Engineer: The target is UPF0275 protein PM0489 from Pasteurella multocida: MILSFEYINSFNRLIPICDSCSNYPIGSYVATYIRLFGKNEFEEKGIYDDIVNISIENEFVGFDGIDAFIEGDKVRIGFYLYGKGDEPEDYDPEESEFEIIDRKELIYILKRWKVFIHKPITDPHYQEIIDTKEAYL

The starting nanobody is: QLQLVESGGGLVQAGGSLRLSCTASGSLFIMGWFRQGPGKEREFVASIIWFSGSTYYVDSVKGRFTISRDNAKNTLYLQMNSLKSEDTAVYYCAALGLRGSDLPLHWGKGTRVTVSS

Folding the sequences together gives this model.
């Protein structure tokens, strides 16, 4: 999938944004998930540390408002999701919206996002285009 | 389809306090407050990144105003203390939704705050 890192001007400041460059829905749920990682999410022990620790094979790594589950070497990211066996009795699978990304690709993008959000902003039009397949080079 | 409903405005004496509320109908990335005083342009007051709780304030309200949220109620608050006549304005809730990066902020209808001397 192809993602962009860039800035928008909102709330009296420049805000780092991750978006998808692909046709919907490809990368849309991943981009939404990535943009929620601020500096604190990298500096404090939390879900980033769980994602990079390959000994963790099943875990919730979502935020309030977007779900994410480590499922071995893959991560399922989206909305209206539940862990396997945790579905409520009134669960409607047709309301779920998600995509699956290889965990290695997600780790690569998160490391790139960490660098991007820690950079001083010197050009408000600066953009990065990232192919997630770069994780395998 | 993000909808925002403000409440809590009113008349208060200088030095008094008010708490504004804004309830949202959707998933949130960033919320905040703007205000427009008589004969003035709309100005930024405060914002919060919904999931991290990171806050940002305009200098003129630092130490007097506190922005906060209640995740369970999907509700934004502005606690306004030590109110001054200069704080008289219509206060607007604003949000960026979690889905997509929409350049026009979503806006509430506003709630009026009047600070009397």
């Amino acid at each position: 999938m192809i993602l962009s890192f860039e800035y928008i001007n909102s709330f009296n400041r420049l805000i780092p944004i991750c978006d998808s460059c692909s046709n919907y829905p490809i990368g849309s749920y991943v981009a939404t998930y990535i943009r929620l990682f601020g500096k604190n999410e990298f500096e404090e022990k939390g879900i980033y540390d769980d994602i990079v620790n390959i000994s963790i094979e099943n875990e919730f790594v979502g935020f309030d408002g977007i779900d994410a589950f480590i499922e071995g070497d893959k991560v399922r990211i989206g909305f209206y999701l539940y862990g396997k066996g945790d579905e409520p009795e009134d669960y409607d699978p047709e309301e779920s919206e998600f995509e699956i990304i290889d965990r290695k690709e997600l780790i690569y993008i998160l490391k790139r996002w960490k660098v991007f959000i820690h950079k001083p902003i010197t050009d408000p039009h600066y953009q990065e285009i990232i192919d997630t397949k770069e994780a395998y080079l | 389809q993000l909808q925002l409903v403000e409440s809590g405005g009113g008349l208060v004496q200088a030095g008094g306090s008010l708490r504004l509320s804004c309830t949202a109908s959707g998933s949130l990335f960033i919320m905040g407050w703007f205000r427009q005083g008589p004969g003035k342009e709309r100005e930024f007051v405060a914002s919060i990144i919904w999931f991290s709780g990171s806050t940002y304030y305009v200098d003129s309200v630092k130490g007097r105003f506190t922005i906060s949220r209640d995740n369970a109620k999907n509700t934004l608050y502005l606690q306004m203390n030590s109110l001054k006549s200069e704080d008289t304005a219509v206060y607007y809730c604003a949000a960026l939704g979690l889905r997509g990066s929409d350049l026009p902020l979503h806006w509430g209808k506003g709630t009026r705050v009047t600070v009397s001397s």

How does it sit?

Analyst: Every structure here is computed, and each mutation's effect is inferred from the predicted interface, not measured. Target Phe11, on a loop, is surrounded by binder Ile30, Phe34, Phe44, Ser47, Ala94, Leu96 and Leu105. Binder Phe29, Phe51 and Leu98 gather around target Leu36, in a helix, and binder Arg99 forms a salt bridge with target Glu97.

Engineer: With that as the current lead, what does M31W+A94W do?

Analyst: Binder Met31 grazes target Phe11, and Ala94 rests against it. The variant underperforms badly in silico, with no reliable pose. Two tryptophans probably overcrowd the space around that ring, though neither can be blamed alone.

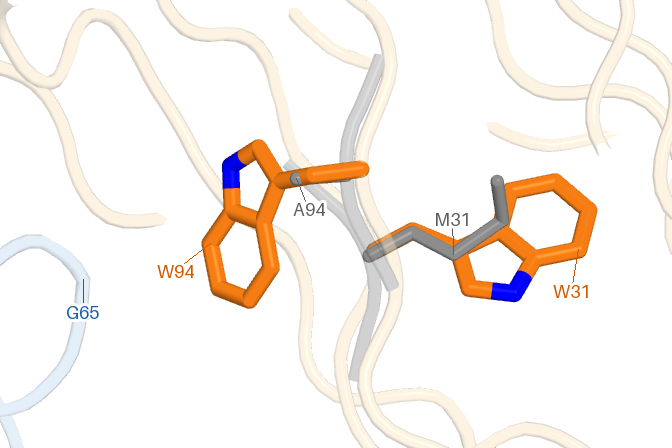
M31W+A94W with target Gly65, the old binder overlaid on the new pose; old side chains are gray, new ones orange and target residues blue. Here and below, any dashes link polar atoms that lie close in one sampled model; only those that persist from model to model count as bonds in the text.

Engineer: And L103K?

Analyst: Binder Leu103 has no consistent target contact at this stage. The mutation is predicted to impair binding. Lysine forms salt bridges with target Glu6 and Asp19, but contacts with target Arg13, Ile15 and Phe63 are lost elsewhere. The new charge pairs may pull the binder away from a better fit.

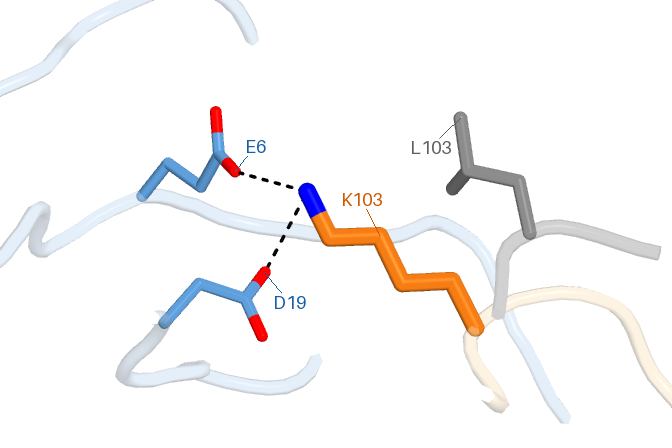
L103K with target Glu6 and Asp19, the old binder overlaid on the new pose.

Engineer: What about R99I?

Analyst: Besides pairing with target Glu97, binder Arg99 lies against target Phe79. Replacing it is predicted to be harmful. Isoleucine keeps the Phe79 contact but cannot form the salt bridge, which likely explains the cost. A hydrogen bond from binder Asn71 to target Asp64 also disappears.

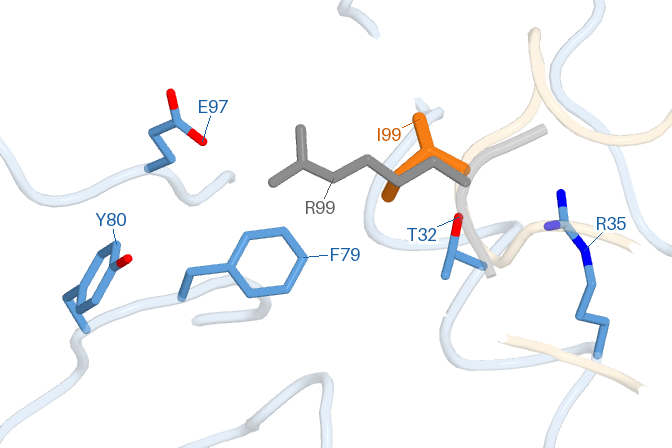
R99I with target Phe79, Tyr80 and Glu97.

Engineer: How does S27T+S47Q fare?

Analyst: Binder Ser27 just brushes target Gly65, while Ser47 meets target Phe11 and hydrogen-bonds to target Arg13. This pair is predicted to impair binding severely, and no dependable pose emerges. Glutamine may be too long beside Phe11, but the mutations aren't separated.

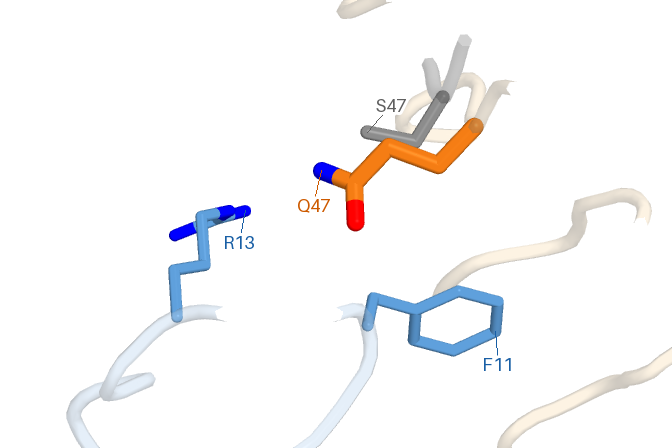
S47Q with target Phe11 and Arg13.

Engineer: What happens with G100P?

Analyst: Binder Gly100 makes only faint contact with target Arg35. Proline is predicted to be very harmful, leaving the binder's placement uncertain. Its ring restricts the backbone and removes the amide hydrogen, either of which could upset this loop.

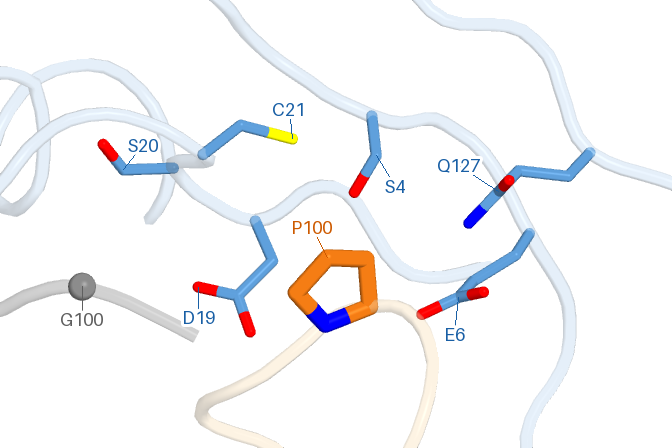
G100P with target Glu6, Asp19 and Ser20, the old binder overlaid on the new pose.

Engineer: And F51R?

Analyst: Binder Phe51 sits against target Leu36 and Phe63. In silico, the variant underperforms by a wide margin. It has no trustworthy pose, plausibly because a charged side chain suits those hydrophobic partners poorly.

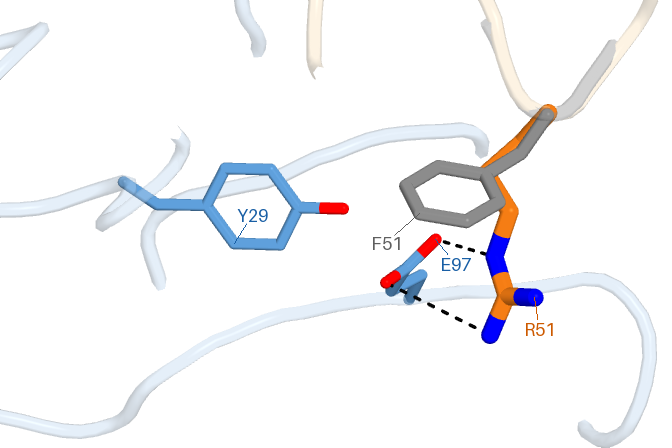
F51R with target Tyr29 and Glu97, the old binder overlaid on the new pose.

Engineer: What about M31I+F51G?

Analyst: That changes the same phenylalanine, along with the methionine that skims target Phe11. The combination is predicted to be harmful. Binder Ile31 still only skims Phe11, and Gly51 holds no steady contact. Lost hydrophobic packing is the likely cause, although M31I may contribute.

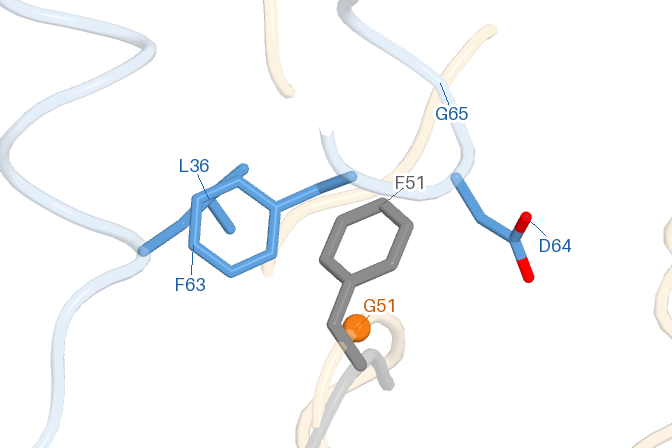
F51G with target Leu36, Phe63, Asp64 and Gly65.

Engineer: How about S52G+R99F?

Analyst: Binder Ser52 has no regular partner, whereas Arg99 engages target Phe79 and Glu97. The variant underperforms heavily in silico and cannot be placed with confidence. Losing the salt bridge would fit with R99I, but glycine could also loosen its own loop. The starting design remains the current lead.

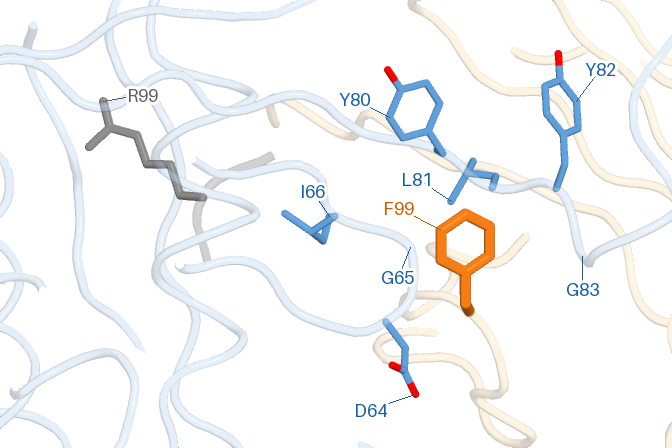
R99F with target Asp64, Tyr80 and Tyr82, the old binder overlaid on the new pose.

Engineer: What does I49Y do?

Analyst: Binder Ile49 lightly touches target Arg13. The mutation is predicted to improve binding, so this becomes the current lead. Tyrosine brushes target Arg13, Ile15 and Pro16. It may cover that surface more fully, but such light contacts don't clearly explain the gain.

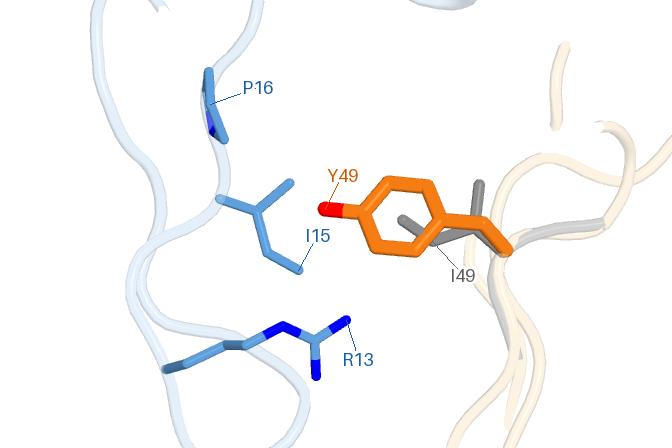
I49Y with target Arg13, Ile15 and Pro16.

Engineer: And adding L28I+G100S?

Analyst: Binder Leu28 lacks a stable contact, and Gly100 is the residue just reaching target Arg35. This variant outperforms the current lead in silico, and both mutations carry forward. Binder Ile28 remains unengaged, while Ser100 hydrogen-bonds to Arg35. Serine offers a hydroxyl without proline's backbone constraint, a plausible reason for the gain, though L28I could share the credit.

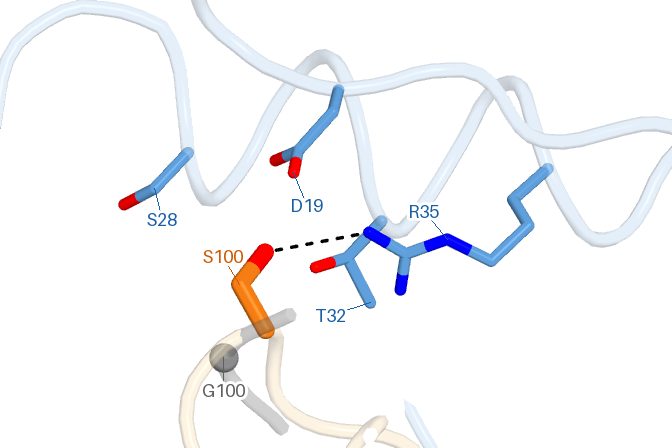
G100S with target Ser28, Thr32 and Arg35.

Engineer: What comes of L98Q+L103E?

Analyst: Binder Leu98 nestles against target Thr32, Leu36 and Gly65, with its backbone hydrogen-bonded to target Arg35. In the current lead, binder Leu103 contacts target Ile17 and Arg35. The pair is predicted to be harmless but no better, so it isn't kept. Binder Gln98 retains Leu36 and hydrogen-bonds to the backbone of target Asp64 and Ile66, while Glu103 has no steady partner. New polar contacts may offset the lost packing and the loss of binder Ser100's hydrogen bond.

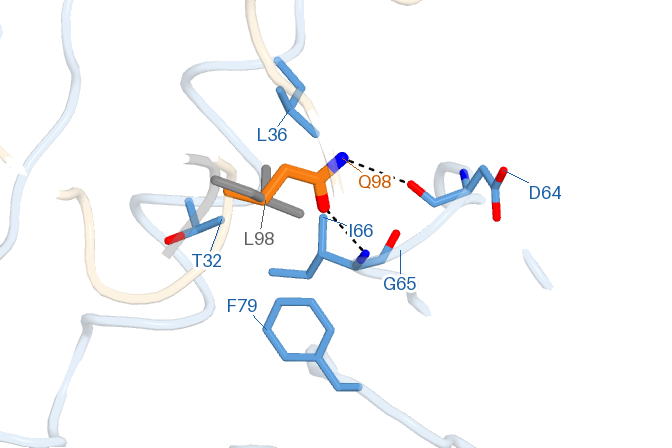
L98Q with target Leu36, Asp64 and Ile66.

Engineer: How does L105E compare?

Analyst: Binder Leu105 belongs to the cluster around target Phe11. The mutation is predicted to be slightly helpful and joins the current lead. Glutamate instead lies against target Ser10 and hydrogen-bonds to it, suggesting that this edge of the cluster can use a polar group.

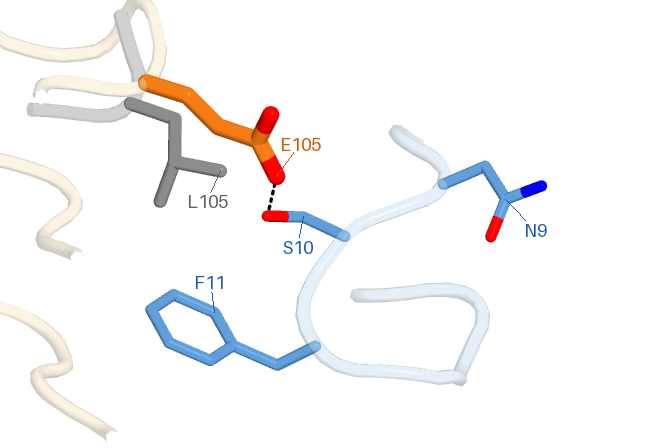
L105E with target Asn9, Ser10 and Phe11.

Engineer: And M31V+L96Q?

Analyst: Binder Met31 still grazes target Phe11, and Leu96 presses against target Ile8 and Phe11. Together the mutations are predicted to impair binding sharply. Binder Val31 keeps its faint contact, but Gln96 trades the packing for a hydrogen bond to target Ser10, while binder Glu105 loses its own bond there. Weakening the hydrophobic cluster probably matters, though L96Q isn't isolated.

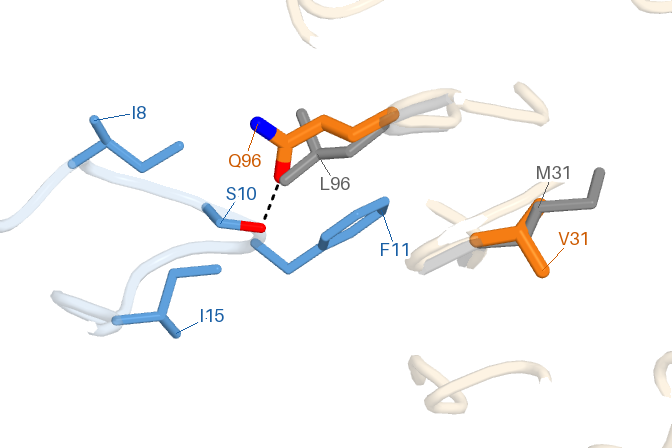
M31V+L96Q with target Ile8, Ser10, Phe11 and Ile15.

Engineer: What about F51L?

Analyst: Binder Phe51 now rests on target Leu36, Asp64 and Gly65. The variant performs about the same in silico, so phenylalanine stays. Leucine contacts target Leu36 and Phe63. Alongside the arginine and glycine variants, this suggests that the position needs hydrophobic bulk but not necessarily a ring.

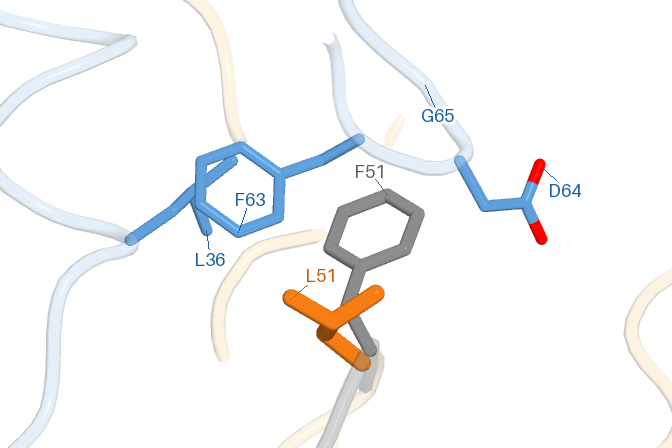
F51L with target Leu36, Phe63, Asp64 and Gly65.

Engineer: Which design ranks best overall?

Analyst: The one carrying L28I+I49Y+G100S+L105E, which far outperforms the start in silico and has a confidently predicted interface: QLQLVESGGGLVQAGGSLRLSCTASGSIFIMGWFRQGPGKEREFVASIYWFSGSTYYVDSVKGRFTISRDNAKNTLYLQMNSLKSEDTAVYYCAALGLRSSDLPEHWGKGTRVTVSS

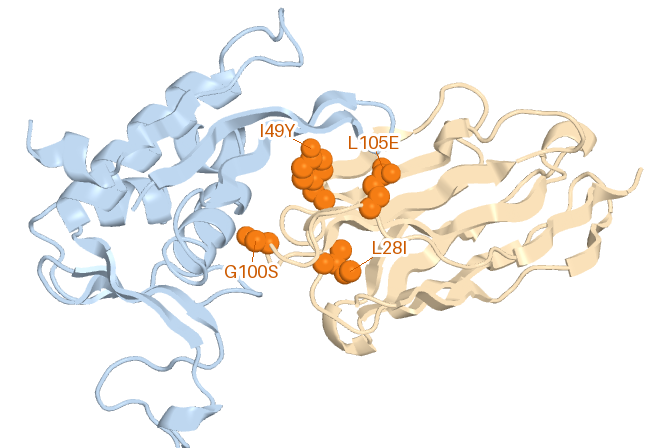
The final complex, with the target pale blue, the binder pale orange and side chains that differ from the start as orange spheres.

Engineer: So what does this target want from a binder?

Analyst: The predictions favor two largely hydrophobic patches. Binder Ile30, Phe34, Phe44 and Leu96 enclose target Phe11, with Ser47 and Ala94 probably best kept small. Binder Phe29, Leu98 and a phenylalanine or leucine at 51 cover target Leu36, although glutamine at 98 is tolerated alongside L103E.

Around those patches, they favor tyrosine at binder position 49 and matched polar partners: binder Arg99 for target Glu97, Ser100 for target Arg35 and, modestly, Glu105 for target Ser10.

They disfavor arginine at binder position 51, isoleucine at 99, proline at 100 and lysine at 103. Paired mutations also argue against crowding target Phe11 or making binder position 96 polar. A new salt bridge or hydrogen bond may not repay the contacts it displaces.